# Antibody Fv mutants against a FeoA-like protein

The target was a ferrous iron transporter FeoA-like domain-containing protein from Chromatiaceae.

Target sequence: MDQRVSTSLTLAQLPVGACAVVTRIVGGHELHRKLRGLGIRLGTELRVEHRRGSGLVVSAGNTRIALGGGIVEKLTVSRLDQPS

Starting Fv, numbered sequentially along each chain: VH: DVQLQESGPSLVKPSQTLSLTCSVTGDTRFIRRWSWIRKFPGNRLEYMGFVTTSGSTYYNPSLKSRISITRDTSKNQYYLDLNSVTTEDTATYYCANSLLDYWGQGTLVTVSA VL: DIVLTQSPATLSVTPGNSVSLSCRASQSVEYQLHWYQQKSHESPRLLIKYESIRASGIPSRFSGSGSGTDFTLSINSVETEDFGMYFCQQSRYLPWTFGGGTKLEIK

In silico complex, binder last:
Amino acid sequence: MDQRVSTSLTLAQLPVGACAVVTRIVGGHELHRKLRGLGIRLGTELRVEHRRGSGLVVSAGNTRIALGGGIVEKLTVSRLDQPS
Amino acid sequence: DVQLQESGPSLVKPSQTLSLTCSVTGDTRFIRRWSWIRKFPGNRLEYMGFVTTSGSTYYNPSLKSRISITRDTSKNQYYLDLNSVTTEDTATYYCANSLLDYWGQGTLVTVSA
Amino acid sequence: DIVLTQSPATLSVTPGNSVSLSCRASQSVEYQLHWYQQKSHESPRLLIKYESIRASGIPSRFSGSGSGTDFTLSINSVETEDFGMYFCQQSRYLPWTFGGGTKLEIK
Repeated sequence: MDQRVSTSLTLAQLPVGACAVVTRIVGGHELHRKLRGLGIRLGTELRVEHRRGSGLVVSAGNTRIALGGGIVEKLTVSRLDQPS
Repeated sequence: DVQLQESGPSLVKPSQTLSLTCSVTGDTRFIRRWSWIRKFPGNRLEYMGFVTTSGSTYYNPSLKSRISITRDTSKNQYYLDLNSVTTEDTATYYCANSLLDYWGQGTLVTVSA
Repeated sequence: DIVLTQSPATLSVTPGNSVSLSCRASQSVEYQLHWYQQKSHESPRLLIKYESIRASGIPSRFSGSGSGTDFTLSINSVETEDFGMYFCQQSRYLPWTFGGGTKLEIK
């Protein structure tokens, strides 16, 4: 039986145009609170819109959010636009 | 919000192909994949597979080569074909969105001679 | 496949009392565990996503806790509308799998 792990990537690893869901936030309370203020928590669906240096501009629905390189490496995601 | 509705025959004979349609209305702009799930008598739920907006698919290995999930994005319709059915395929069939937060109302399909 | 084992199979409760439903996974699913309610002749309704996040419109008497392999759905002060089936579902591994369900019924 083929039992594959849903591919867990950092948000930093996604190409432009990829769609994914946030499955883990690696950090302390301050990071969680900051992301929550931006509209990002476990289960938030994101699309990668643009790269900016080591960071990304993403969208959650109609809302665009700029994330720095340090933050995009701390978000674990699973892709929704591919089987795995 | 989005609304899903399953349609198709309620009775299928053994060895035939079970074919269902999921018709979707509402705001689908941010939905990336469309799933099929079935519920057997006795409350056992089985995730069958999905198709993405681009047409890529995933199928539960338990269904092997019997399953096909396709789509017509111009009609917002998503299709399930299950080949070579037996009475063990009698179940209520549901379609759902990417993360299974919107479900259709379900359609009971009975496989009987 | 990841097996989700729900217990008890049936839970009888008097409205107003609180209950806890258990879901145990055969391997860690981290926080990718979700809870659904299904009443007779209805489709499943998402209650809790990602272990503890209430879905939109879900009353605060529903809460989730746990992580890894052991998860709990709590219903504080059960109301008559809460009777029905409850399923857990994991989304860490394909195929996604569901638990066998807990029936919540009036005592």

All structures and binding changes came from computational prediction, and none was measured.

## Heavy p.Phe30Asp + heavy p.Thr57Ile

When heavy p.Phe30Asp + p.Thr57Ile was introduced, the predicted complex was far weaker than with the reference, initially the starting Fv. Heavy Phe30 (CDR-H1) had rested on target Gly61, while heavy Thr57 (CDR-H2) had only grazed target Pro83. The mutant could not be placed reliably, perhaps because aspartate covers a glycine backbone poorly.

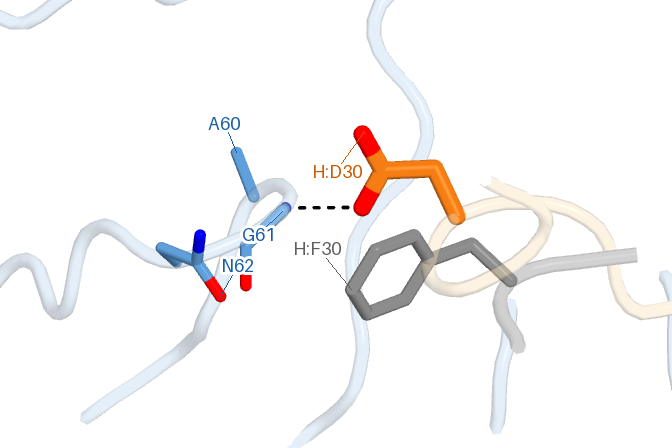
Heavy p.Phe30Asp near target Ala60, Gly61 and Asn62, with the old side chain gray, the new one orange and target residues blue. These views use one predicted model apiece and draw its polar contacts as dashes; the text follows the consensus of the predictions, so the two can differ.

## Heavy p.Arg32Lys + light p.Tyr31Phe

The main point about heavy p.Arg32Lys + light p.Tyr31Phe was that it greatly weakened the modelled interaction. Heavy Arg32 had lain against target Cys19 and Leu80, near the like-charged target Arg47, and light Tyr31 (CDR-L1) against target Leu42. Both replacements were conservative, and these contacts did not explain why no dependable complex emerged.

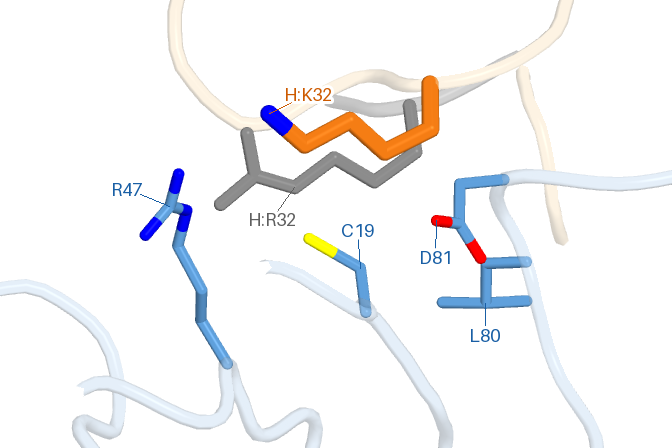
Heavy p.Arg32Lys with target Cys19, Arg47, Leu80 and Asp81.

## Heavy p.Arg33Met + light p.Leu94Asn

The heavy p.Arg33Met + light p.Leu94Asn mutant was predicted to bind far less tightly than the reference, and its position was uncertain. Heavy Arg33 had covered target Leu80 and hydrogen-bonded to the backbone of target Arg79 and Gln82, bonds that a methionine side chain cannot donate. Light Leu94 (CDR-L3) had merely brushed the target's N-terminus.

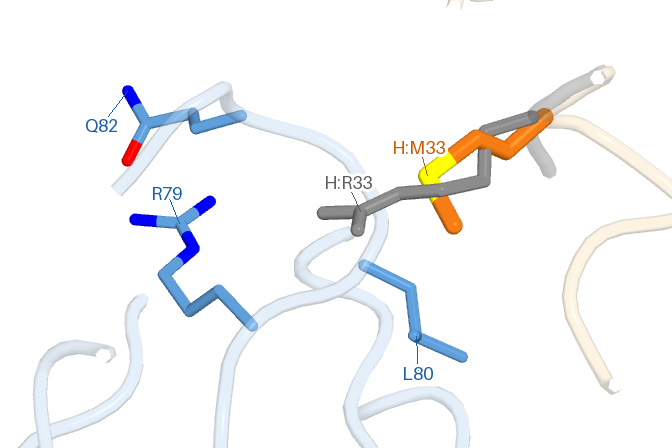
Heavy p.Arg33Met, overlaid on the earlier design's pose, with target Arg79, Leu80 and Gln82.

## Heavy p.Arg29Thr + light p.Leu94Gly

Heavy p.Arg29Thr + light p.Leu94Gly came out far behind the reference in the prediction, with no settled binding mode. Heavy Arg29 had only skimmed target Asn62, and light Leu94 was similarly peripheral, so lost contacts explained little. Glycine may have loosened CDR-L3.

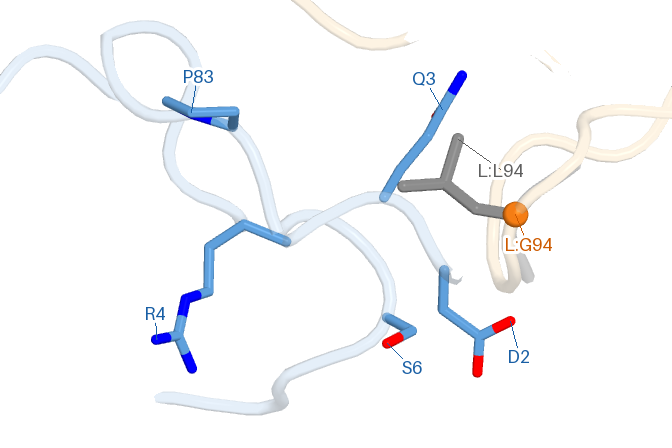
Light p.Leu94Gly with target Gln3, Arg4, Ser6 and Pro83.

## Heavy p.Phe50Leu + light p.Gln32Thr

Incorporating heavy p.Phe50Leu + light p.Gln32Thr sharply reduced predicted affinity and left the docking unresolved. Heavy Phe50 had sat against target Pro83, and light Gln32 against target Thr23. Aromatic rings pair well with proline, and either smaller replacement might have fallen short of its partner.

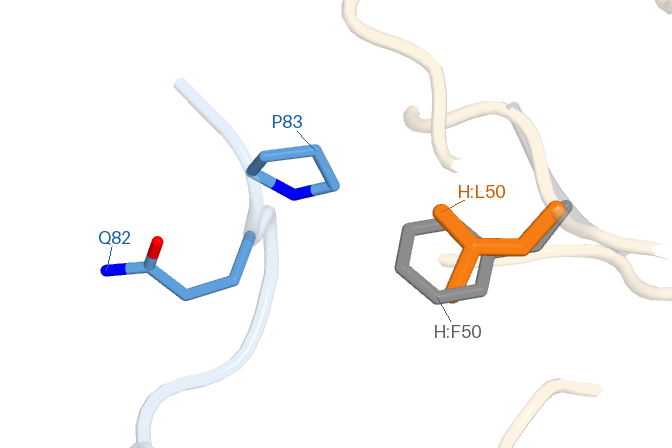
Heavy p.Phe50Leu with target Gln82 and Pro83.

## Heavy p.Thr52Ile + light p.Tyr50Trp

With heavy p.Thr52Ile + light p.Tyr50Trp, the modelled complex was tighter, and this mutant became the reference. Heavy Ile52 packed against target Asp81 and Gln82, which threonine had hardly reached. Light Trp50 (CDR-L2) kept tyrosine's contacts with target Leu42 and Gly43 and extended to Val21 and Thr23. The added nonpolar coverage, from either or both, apparently outweighed a lost hydrogen bond between light Arg92 and target Ser6.

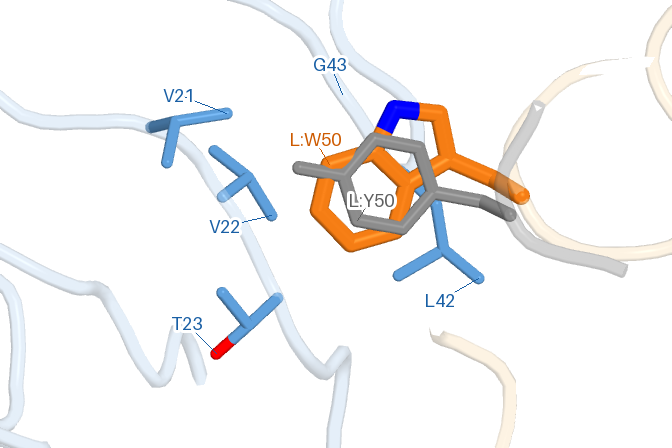
Light p.Tyr50Trp with target Val21, Thr23, Leu42 and Gly43.

## Heavy p.Arg32Ile + light p.Pro95Ile

The effect of heavy p.Arg32Ile + light p.Pro95Ile was a much weaker predicted interaction, without a credible pose. Isoleucine removed the charge near target Arg47, but its branched shape may have fitted poorly against target Cys19 and Leu80. Light Pro95 had no consistent target contact, though it may have shaped CDR-L3.

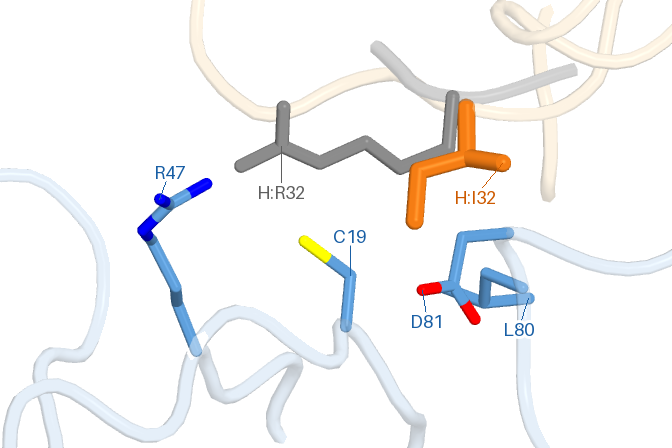
Heavy p.Arg32Ile, overlaid on the earlier design's pose, with target Cys19, Arg47 and Leu80.

## Light p.Ile53Val + light p.Arg92Tyr

The light p.Ile53Val + p.Arg92Tyr mutant was expected to bind far less tightly than the reference. Light Ile53 had leaned on target Arg41, which the shorter valine might reach less well. Light Arg92 had only fleeting contact with target Arg4, Val5 and Ser6. No trustworthy structure emerged to clarify the cause.

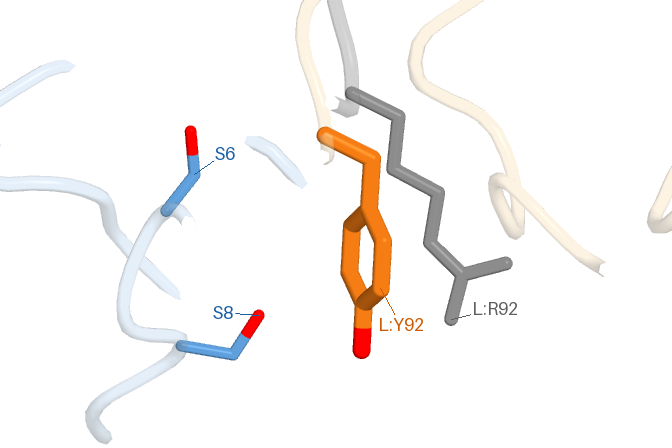
Light p.Arg92Tyr with target Ser6 and Ser8.

## Heavy p.Phe30Leu + heavy p.Tyr58His

Heavy p.Phe30Leu + p.Tyr58His finished behind the reference in predicted binding. Heavy Leu30 still met target Gly61, and heavy His58, like tyrosine, just grazed target Pro83. The partners were unchanged, though leucine may have covered the glycine less well than a flat ring.

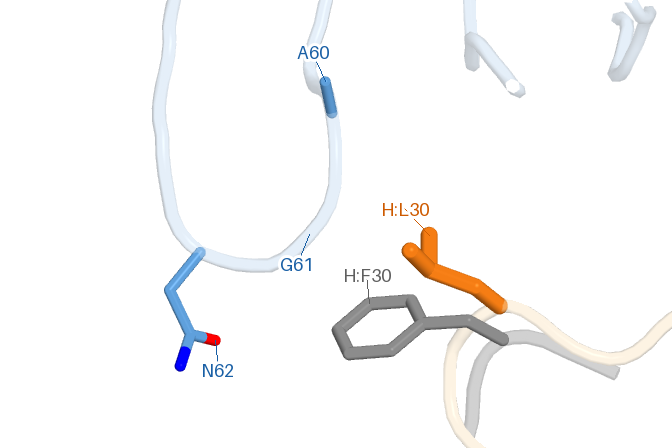
Heavy p.Phe30Leu with target Ala60, Gly61 and Asn62.

## Heavy p.Arg33Pro + heavy p.Leu99Phe

Incorporating heavy p.Arg33Pro + p.Leu99Phe cut predicted affinity steeply, and the Fv found no clear placement. Proline could not supply heavy Arg33's hydrogen bonds to the target backbone. Heavy Leu99 (CDR-H3) had nestled against target Val21 and Glu45, where phenylalanine may have been too bulky.

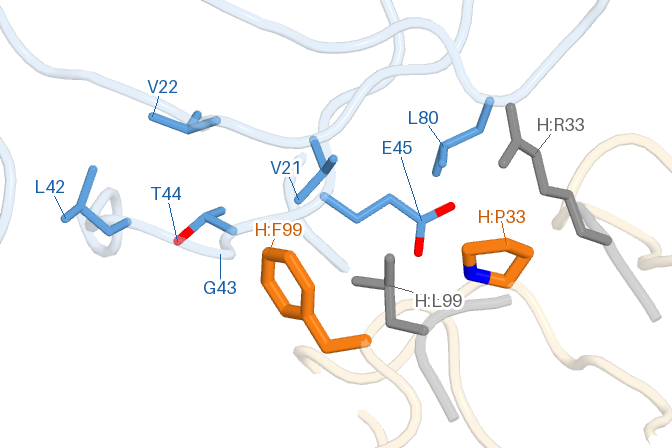
Heavy p.Leu99Phe + p.Arg33Pro with target Val21, Glu45 and Leu80.

## Heavy p.Phe50Leu + light p.Ile53Glu

When heavy p.Phe50Leu + light p.Ile53Glu was introduced, the computed complex was much weaker and its geometry unreliable. The heavy-chain ring beside target Pro83 was again removed. Light Glu53 offered a charge complementary to target Arg41, but gave up isoleucine's nonpolar packing there, so either replacement could have been responsible.

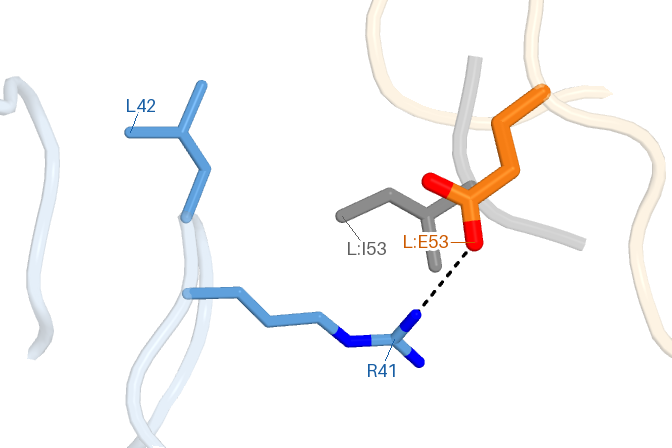
Light p.Ile53Glu with target Arg41 and Leu42.

## Heavy p.Ile52Val + light p.Leu94Glu

The notable thing about heavy p.Ile52Val + light p.Leu94Glu was that it strengthened the predicted interaction, and both replacements entered the reference. Heavy Val52 retained isoleucine's contacts with target Asp81 and Gln82. Light Glu94 hydrogen-bonded to the target's C-terminal Ser84, which leucine had barely met. That bond plausibly helped, although it was not tested separately.

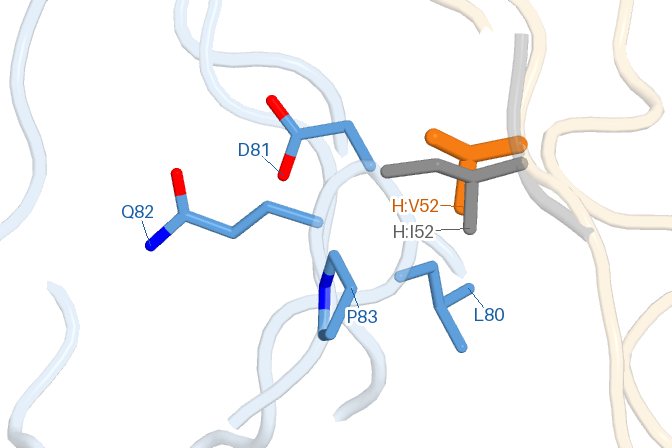
Heavy p.Ile52Val with target Leu80, Asp81, Gln82 and Pro83.

## Heavy p.Arg32Pro + heavy p.Ser56Ile

The heavy p.Arg32Pro + p.Ser56Ile mutant was predicted to bind more tightly and became the reference. Heavy Pro32 kept arginine's packing on target Cys19 and Leu80 and, unlike lysine or isoleucine, may have stiffened CDR-H1 favorably. Heavy Ile56 added target Gln82 to serine's contact with Pro83, which heavy Tyr58 now also engaged.

Light Glu94's hydrogen bond shifted to the backbone of target Ser84. Heavy Arg33 lost its bonds to the backbone of target Arg79 and Leu80, and light Lys49 approached the like-charged target Arg41, but better packing seemingly compensated.

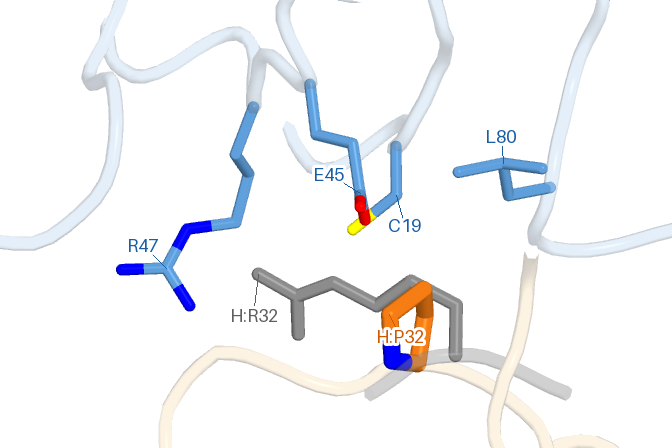
Heavy p.Arg32Pro with target Cys19, Glu45, Arg47 and Leu80.

## Heavy p.Ile56Gln + heavy p.Tyr58Asp

Heavy p.Ile56Gln + p.Tyr58Asp came out about level with the reference in the prediction and was not kept. Heavy Gln56 held target Pro83 but lost Gln82, while heavy Asp58 traded packing on Pro83 for a salt bridge to target Arg4. Heavy Arg29 gained hydrogen bonds to target Arg47 and Asn62, and light Glu94 lost its bond to target Ser84. Gains and losses appeared to cancel.

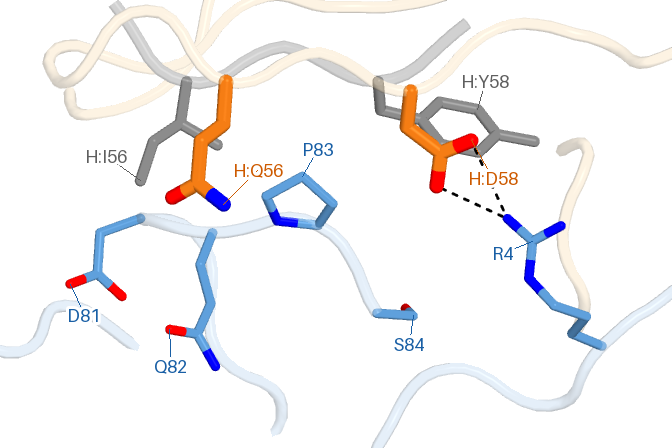
Heavy p.Ile56Gln + p.Tyr58Asp with target Arg4, Gln82 and Pro83.

## Heavy p.Phe30Gly + heavy p.Ile56Val

Incorporating heavy p.Phe30Gly + p.Ile56Val reduced predicted affinity. Heavy Val56 preserved the contacts with target Gln82 and Pro83. Heavy Gly30 gave up the ring's packing on target Gly61 and Asn62 and only brushed target Glu45 and Arg47, making it the likelier cause.

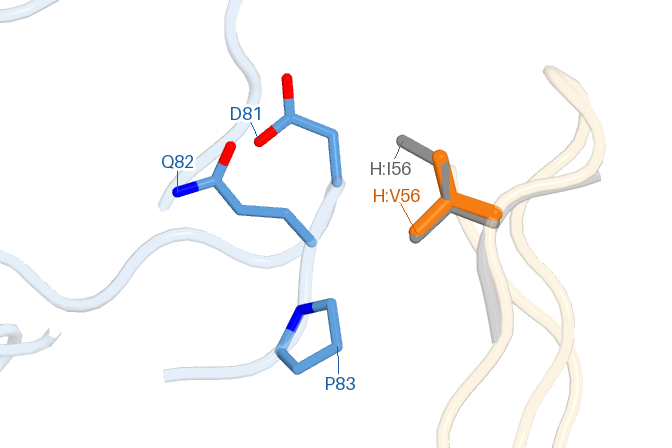
Heavy p.Ile56Val with target Asp81, Gln82 and Pro83.

## Heavy p.Phe30Leu + heavy p.Leu99Phe

With heavy p.Phe30Leu + p.Leu99Phe, the modelled complex was far weaker. Heavy Leu30 kept target Gly61 but lost Asn62, and heavy Phe99 kept target Val21 but exchanged Glu45 for Leu80. Heavy Arg33 gained hydrogen bonds to the target backbone, apparently too little to offset the altered packing.

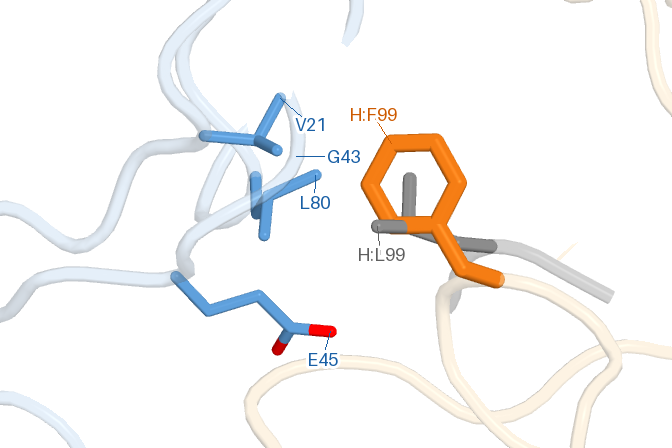
Heavy p.Leu99Phe with target Val21, Gly43, Glu45 and Leu80.

## Heavy p.Tyr58His + heavy p.Leu99Ile

The upshot of heavy p.Tyr58His + p.Leu99Ile was a greatly weakened predicted interaction. Heavy His58 stayed on target Pro83, but heavy Ile99 lost target Val21, retaining only Glu45. Light Gln32 and Glu94 also let go of target Thr23 and Ser84, respectively. Branching nearer the backbone may have spoiled the fit that leucine provided.

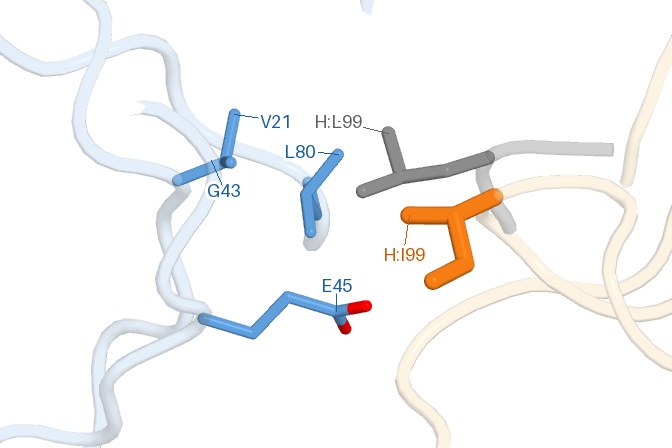
Heavy p.Leu99Ile with target Val21, Gly43, Glu45 and Leu80.

## Final design and target preferences

The best design carried heavy p.Arg32Pro + p.Thr52Val + p.Ser56Ile and light p.Tyr50Trp + p.Leu94Glu. It was predicted to bind far better than the starting Fv, with a confidently modelled interface.

Final sequence: VH: DVQLQESGPSLVKPSQTLSLTCSVTGDTRFIPRWSWIRKFPGNRLEYMGFVVTSGITYYNPSLKSRISITRDTSKNQYYLDLNSVTTEDTATYYCANSLLDYWGQGTLVTVSA VL: DIVLTQSPATLSVTPGNSVSLSCRASQSVEYQLHWYQQKSHESPRLLIKWESIRASGIPSRFSGSGSGTDFTLSINSVETEDFGMYFCQQSRYEPWTFGGGTKLEIK

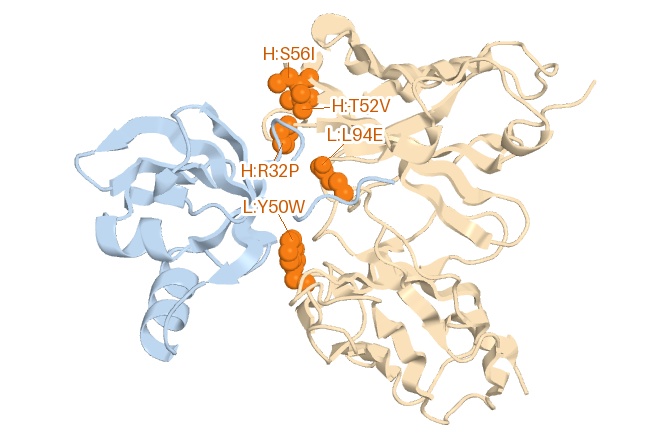
The final complex, with the target pale blue, the binder pale orange and side chains that differ from the start as orange spheres.

Because replacements came in pairs, individual preferences remained inferences. Along the target's C-terminal stretch, the predictions favored heavy Pro32 and Arg33 at Leu80, branched nonpolar residues at heavy 52 and 56 against Asp81 to Pro83, and heavy Phe50 on Pro83. A hydrogen-bonding glutamate at light 94 suited target Ser84.

Across target Val21, Thr23 and Arg41 to Glu45, they favored a broad aromatic at light 50, isoleucine at light 53 and leucine at heavy 99. Target Gly61 and Asn62 appeared best covered by heavy Phe30.

The predictions argued against shrinking heavy Phe30 or Phe50, replacing heavy Arg33 or light Ile53, and reshaping heavy Leu99, even to its isomer isoleucine.